Nanobody variants against a LacI family regulator

The target is a LacI family DNA-binding transcriptional regulator from Woeseia sp., possibly a single domain of it.

Target sequence: MISNSPTSDATLSDVAERAGVSIKTASRVVNNEEHVRPTTRAQVLAAVVALNYRPNEYARYLASRRSSHRP

Starting nanobody, numbered sequentially along the chain: QVQLQESGGGLVQAGGSLRLSCAASGGDFAGMNGAWFRQAPGKAREFAAGINPFGDITDYEDSVKGRFTISRDNAKNTMYLQMNSLKPEDTAVYYCAANYNLNNFGFSSESSYDYWGKGTQVTVSS

Here is the predicted structure of the unmutated complex.
């Protein structure tokens, strides 16, 4: 789900460019994957906050708290 | 390395208010989840409040909900806990904590936090 707020204008590519990393590295950080150096993680997350990047955070949060599968 | 330092603790009358600050140095606080934990005398340390990196998703322990407000100012590299309507049972050492987990909306897990302050004493007299 893409937010209807200004945050939907920032892309992962924009985050990667601002942070000075590859799109793959930015993706790993955004998805909380391991094996990223702490300094790299900090750089990417600072870019995420600066750009207000929030592509599916709310939807993922709600889905993780509510199961909507058939029993 | 990120270092966290609490301030603003002290002695306050029941019903009063106090604002705690958690300042980060030696690195970025921006991009981290933040939390406040507290430890009353003779009790285990417990979650009080948590906040995401953007400052718009928060969570509170039931006993403080409606009285405490967590906030952050990323430009000042600082997180806050506004404590209103204080009660003697709020007496505790308050610790700030942080981690790098962009999508962590379950803020209460003590073991998920990598960085901790040394604590600040809050004492609420009746």
């Amino acid at each position: 789900m893409i937010s209807n707020s200004p945050t939907s204008d920032a892309t992962l590519s924009d985050v990667a460019e601002r942070a000075g990393v590859s799109i793959k590295t930015a993706s790993r950080v955004v998805n909380n994957e391991e094996h990223v150096r702490p300094t790299t993680r900090a750089q990417v997350l600072a870019a995420v906050v600066a750009l207000n990047y929030r592509p599916n955070e709310y939807a993922r949060y709600l889905a993780s708290r509510r199961s909507s599968h058939r029993p | 390395q990120v270092q966290l330092q609490e301030s603003g603790g002290g002695l306050v009358q029941a019903g009063g208010s106090l604002r705690l600050s958690c300042a980060a140095s030696g690195g970025d606080f921006a991009g981290m989840n933040g939390a406040w934990f507290r430890q009353a005398p003779g009790k285990a340390r417990e979650f009080a409040a948590g906040i995401n990196p953007f400052g718009d998703i928060t969570d509170y322990e039931d006993s403080v909900k409606g009285r405490f407000t967590i906030s952050r100012d990323n430009a000042k590299n600082t997180m806050y806990l506004q404590m209103n309507s204080l009660k003697p049972e709020d007496t505790a050492v308050y610790y700030c904590a942080a981690n790098y987990n962009l999508n962590n909306f379950g803020f209460s897990s003590e073991s998920s936090y990598d960085y901790w302050g040394k604590g600040t004493q809050v004492t609420v007299s009746s």

All structures and outcomes here are computed rather than measured, with the effect of each change inferred from the predicted complex.

F54->L, in the binder's CDR2, appears detrimental to predicted binding against the starting design, which serves as the reference until a variant improves on it. Leucine keeps the position hydrophobic but gives up the flat aromatic ring. Neither design is placed reliably on the target, so the loss cannot be traced to a contact.

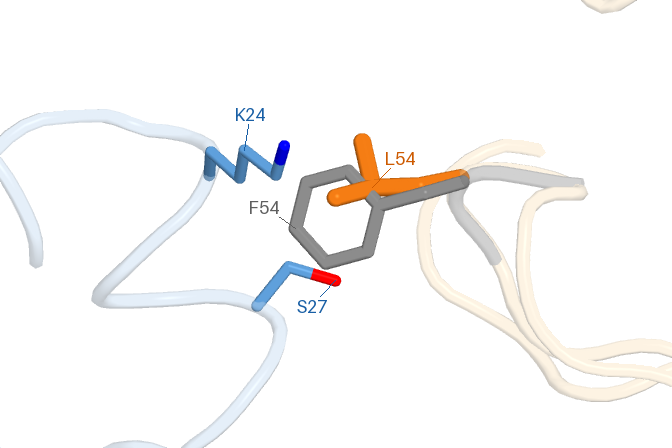
F54->L near target K24 and S27, with the previous binder overlaid on the new pose, the old side chain gray, the new one orange and target residues blue. Throughout, dashed lines are the polar contacts of just the one model drawn; some don't hold up in repeat predictions, and the text doesn't count them.

What N103->M + F105->Y does, basically, is leave predicted binding as it is. In CDR3, a polar amide becomes a flexible hydrophobic chain and a ring gains a hydroxyl. The pose stays uncertain, and two small effects cannot be told from two that cancel. The reference stands.

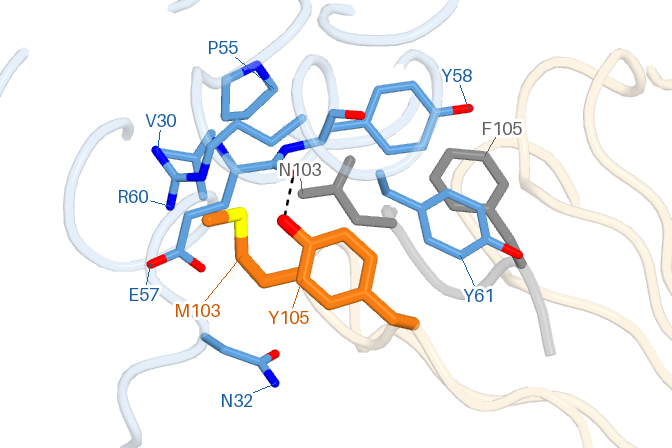
N103->M + F105->Y with target V30, N32, P55, E57, Y58, R60 and Y61.

The G31->A + Y100->F + F105->K variant, set against the reference, is predicted to be a weaker binder. It adds a methyl group in CDR1, while CDR3 loses a hydroxyl and trades a ring for a positive charge. There are no dependable contacts to say which change is costly.

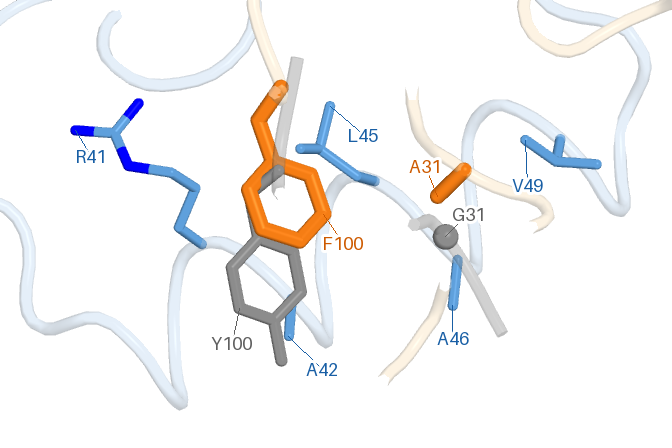
Y100->F and G31->A with target R41, A42, L45, A46 and V49.

For G31->D + P53->H, the computed effect on binding is unfavorable. Replacing a flexible glycine in CDR1 and a rigid proline in CDR2 with polar residues could reshape either loop, but the placement is too uncertain to confirm this.

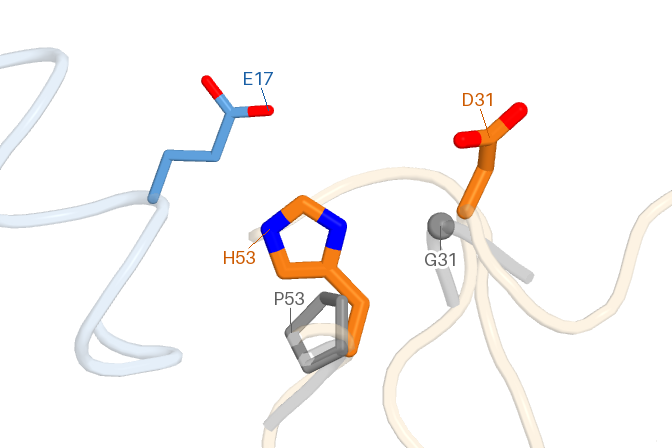
G31->D + P53->H near target E17, with the previous binder overlaid on the new pose.

The predicted binding outcome for G106->D, with the reference as the point of comparison, is a wash. CDR3 seems to tolerate an acidic side chain here, although the binder still has no settled position on the target. The change is not kept.

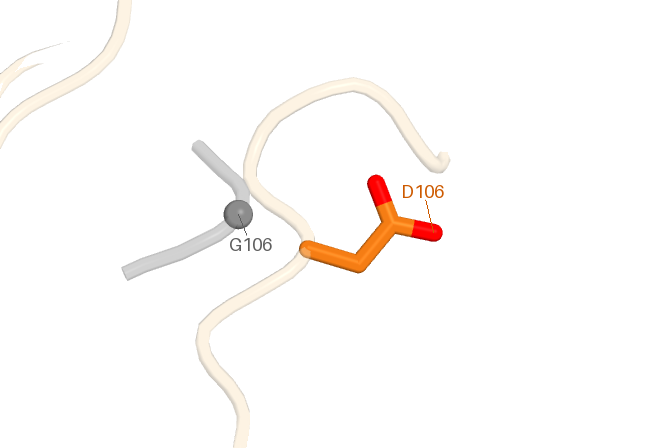
G106->D, with no target residue close enough to be drawn.

N52->T + F54->M + D56->L appears to weaken modelled binding. CDR2 loses an amide, an aromatic ring and a negative charge all at once. With the pose unresolved on both sides of the comparison, no one of these can be blamed.

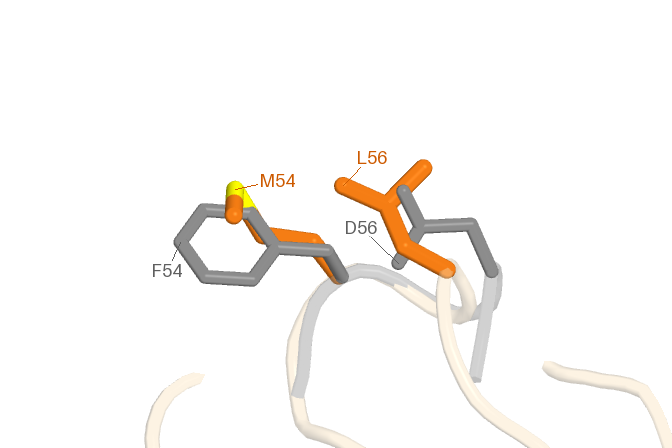
F54->M and D56->L, with the previous binder overlaid on the new pose and no target residue close enough to be drawn.

What F54->V + Y100->R does is reduce predicted binding. Two of the binder's aromatic residues give way, one to a small branched side chain and one to a long cationic one. Lost ring surface is a plausible cause, but no trustworthy contacts back it up.

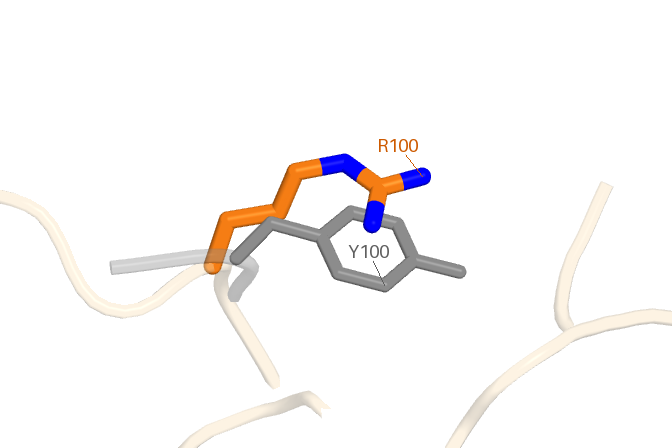
Y100->R, with the previous binder overlaid on the new pose and no target residue close enough to be drawn.

The G31->Q + D56->N variant is expected to bind more weakly than the reference. Glutamine adds bulk to CDR1, and asparagine keeps the shape of the CDR2 aspartate while removing its charge. The complex remains too ill-defined to separate the two effects.

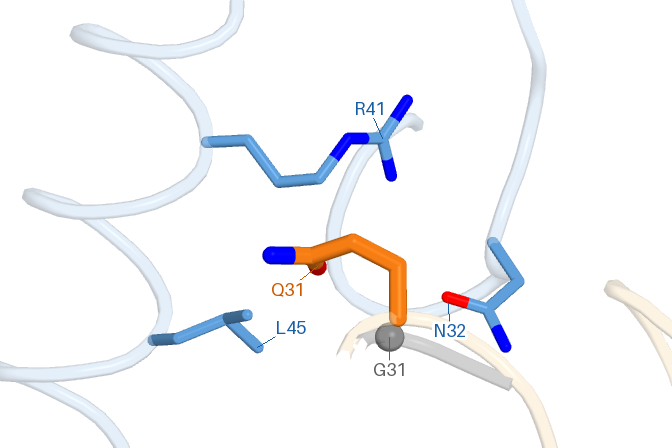
G31->Q near target N32, R41 and L45, with the previous binder overlaid on the new pose.

D56->E + F105->G has an unfavorable effect on computed binding. Here binder position 56 keeps its charge on a longer arm, while position 105 loses its side chain entirely. The second change is chemically the more drastic, but without a credible pose the cause stays open.

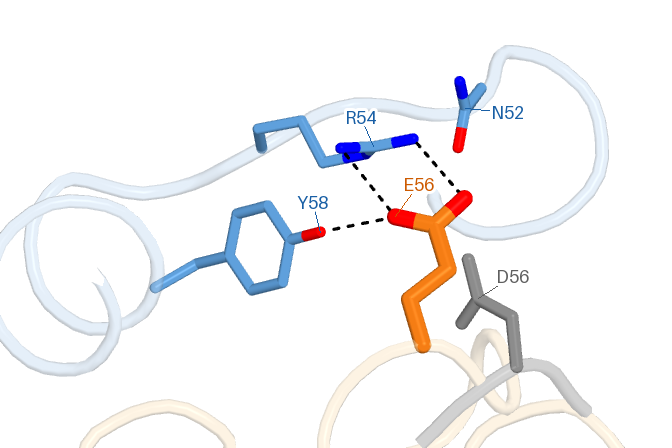
D56->E with target N52, R54 and Y58.

For F54->W + N103->F, the predicted outcome against the reference is neither gain nor loss. The pose is still unsettled. Unlike the earlier replacements of binder F54, this one keeps an aromatic ring, which suggests that a ring is useful there, though the new phenylalanine at 103 could be masking a cost. The starting design remains the reference.

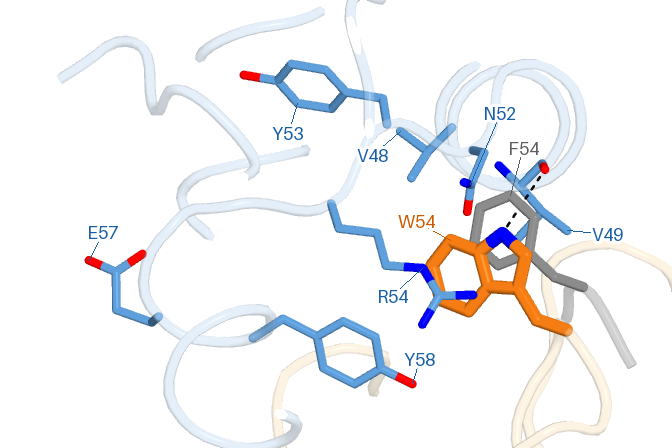
F54->W with target V48, V49, N52, Y53, R54, E57 and Y58.

P53->L + S112->G appears beneficial to predicted binding. The nanobody now takes up a well-defined position, with its L53 in CDR2 resting against V49 on a target helix. Leucine reaches farther than proline and frees the backbone from proline's ring, and either could help the loop settle on this hydrophobic surface. Binder G112, in CDR3, makes no consistent contact with the target. Position 53 is therefore the likelier source of the gain, though an indirect effect of the glycine is not excluded. Both changes go into the new reference.

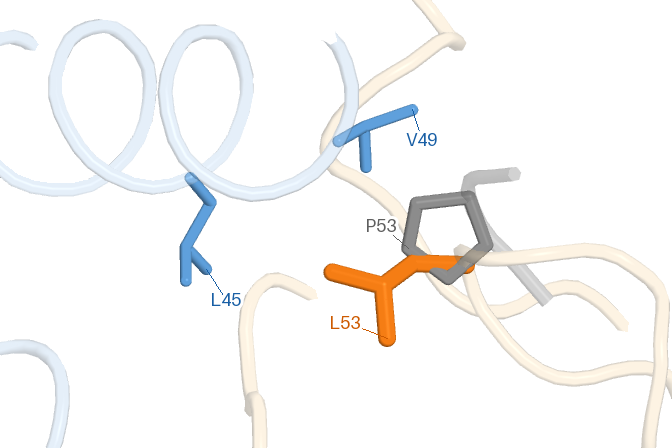
P53->L with target L45 and V49.

What L53->G does is sharply reduce predicted binding. The side chain that touches target V49 is gone, and the binder as a whole loses its defined placement. Because G112 is still present, this variant isolates the importance of the leucine. Glycine also lacks proline's ring, so backbone freedom alone is evidently not enough, and the likely requirement is a hydrophobic side chain that reaches the helix. L53 stays.

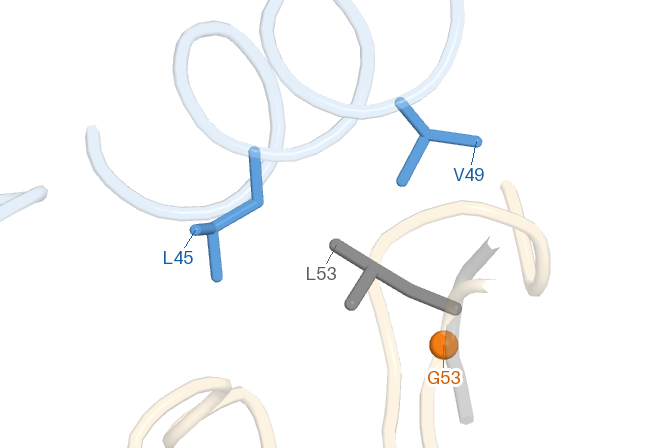
L53->G with target L45 and V49.

The N103->M variant, set against the reference, is a stronger predicted binder. The binder's asparagine makes a hydrogen bond to target E57, whereas methionine lies against both E57 and Y58. Its flexible, nonpolar chain suits a tyrosine ring and the carbon stem of a glutamate, and covering them may be worth more than an exposed hydrogen bond.

The neighbors adjust too. Binder N101 now meets target N32 and binder L102 meets target Y58, while binder I57 leaves Y58 and the backbone of binder F105 loses a hydrogen bond to target Y61. The same methionine shows no benefit earlier, alongside F105->Y and before L53 is present, so its value seems to depend on context. M103 joins the reference.

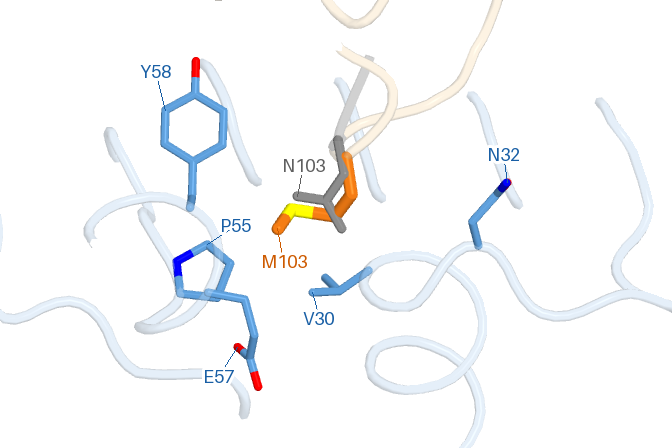
N103->M with target V30, N32, P55, E57 and Y58.

The computed effect of A30->V + Y100->Q on binding is favorable. In CDR1, binder A30 has no lasting contact, but the larger valine reaches target A46 and V49, extending the hydrophobic coverage of the helix that binder L53 already touches. In CDR3, Y100 lies against target R41, A42 and L45. Glutamine keeps R41 and L45, gives up A42 and adds a hydrogen bond to the backbone of target P38. Binder I57 also regains target Y58.

The valine adds contacts where the glutamine exchanges them, but this variant cannot apportion the gain between the two. Both are carried forward.

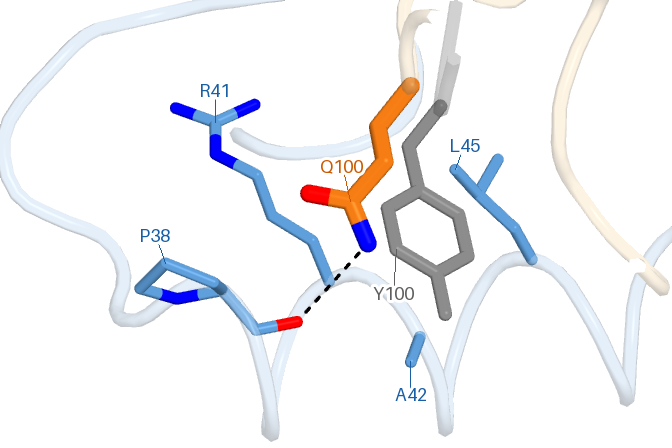
Y100->Q with target P38, R41, A42 and L45.

The predicted binding outcome for M103->F + F105->Y, compared with the reference, is a large loss. In the reference, binder M103 touches target P55, E57 and Y58, and binder F105 touches target Y58 and Y61. In the variant the pose shifts. F103 sits against target Y53, R54, E57 and R60, while Y105 hydrogen-bonds to E57 and lies against E57 and Y61.

Neither residue touches target Y58 any longer. That tyrosine also loses its hydrogen bond from binder N52 and its contacts with binder F54 and I57, and a new contact between binder L102 and target L45 does not make up for this. The likely cost is the breakup of the cluster around Y58, whether through the rigid ring at 103, the hydroxyl at 105 or both. Each appears earlier in a neutral variant, but in designs with no settled interface to disturb. The reference is unchanged.

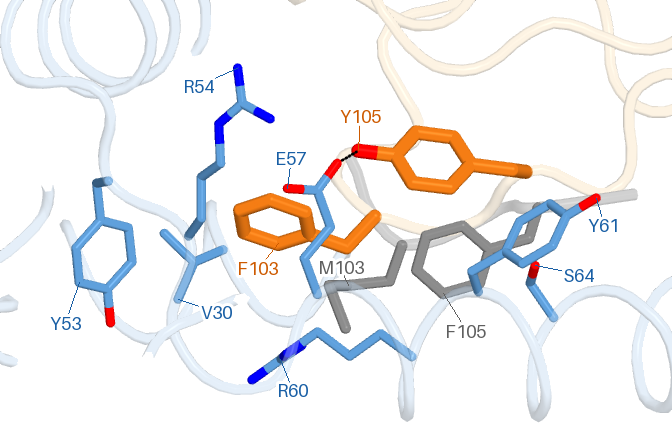
M103->F + F105->Y with target V30, Y53, R54, E57, R60, Y61 and S64, the previous binder overlaid on the new pose.

F54->A + T58->V + L102->I appears strongly detrimental to predicted binding. No reliable pose survives. In the reference, binder F54 spans target V48, V49, N52, R54 and Y58, a reach that alanine cannot match. Binder L102 fits against target V30, V48, P55 and Y58, and isoleucine, branching closer to the backbone, may fit that space poorly. Binder T58 only grazes target R65.

Removal of the ring is the leading suspect, in keeping with the earlier loss from F54->L alone, but the three changes are not separated. None is kept.

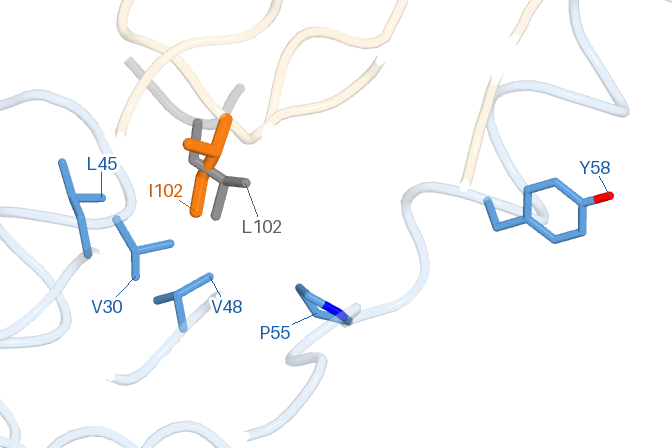
L102->I with target V30, L45, V48, P55 and Y58.

What N99->V + Q100->Y + G106->D does is boost predicted binding. Binder position 100 returns to tyrosine, giving up the hydrogen bond to the backbone of target P38 and again covering R41, A42 and L45. A broad ring suits the arginine's long stem and the two nonpolar residues. Binder positions 99 and 106 have no consistent target contact before or after, and binder I57 loses its contacts with target Y58 and Y61.

The contacts do not fully explain the gain. The tyrosine may fit better, which would point to binder V30 as the useful half of A30->V + Y100->Q, or V99 and D106 may help shape CDR3. All three changes are kept.

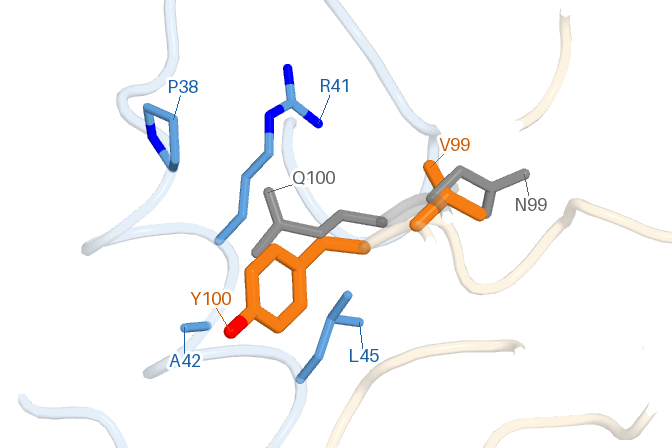
Q100->Y and N99->V with target P38, R41, A42 and L45.

This variant is the best design overall, with a confidently modelled interface and far better predicted binding than the start. It carries A30->V + P53->L + N99->V + N103->M + G106->D + S112->G.

Final sequence: QVQLQESGGGLVQAGGSLRLSCAASGGDFVGMNGAWFRQAPGKAREFAAGINLFGDITDYEDSVKGRFTISRDNAKNTMYLQMNSLKPEDTAVYYCAAVYNLMNFDFSSESGYDYWGKGTQVTVSS

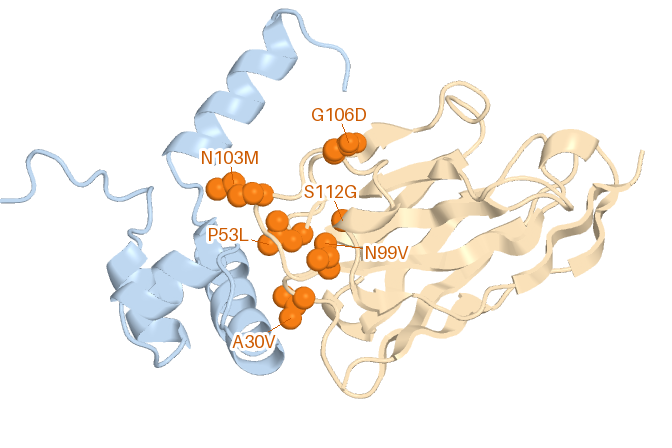
The whole final complex, with the target pale blue, the binder pale orange and side chains that differ from the start as orange spheres.

The predictions favor a binder that covers two neighboring, largely nonpolar parts of this target. One is the helix running from R41 to V49. It takes a leucine at binder position 53 against L45 and V49, the best-supported single requirement, along with a small branched hydrophobe at 30 against A46 and V49. Tyrosine at 100 covers R41, A42 and L45, though glutamine is also compatible with the site.

The other centers on target Y58, surrounded by the binder's aromatic F54, aliphatic L102, flexible M103 and aromatic F105. F54 links the two parts, and F105 extends to target Y61. Polar residues complete the interface: binder N52 hydrogen-bonds to Y58, binder D56 forms a salt bridge with target R54, and binder N101 touches target N32. None of these polar residues is tested alone.

The predictions argue against stripping the side chain from binder position 53, replacing the ring at 54 with something smaller, and pairing phenylalanine at 103 with tyrosine at 105. They also favor keeping close nonpolar contact with the helix and Y58 over gaining a hydrogen bond to target E57 at its expense.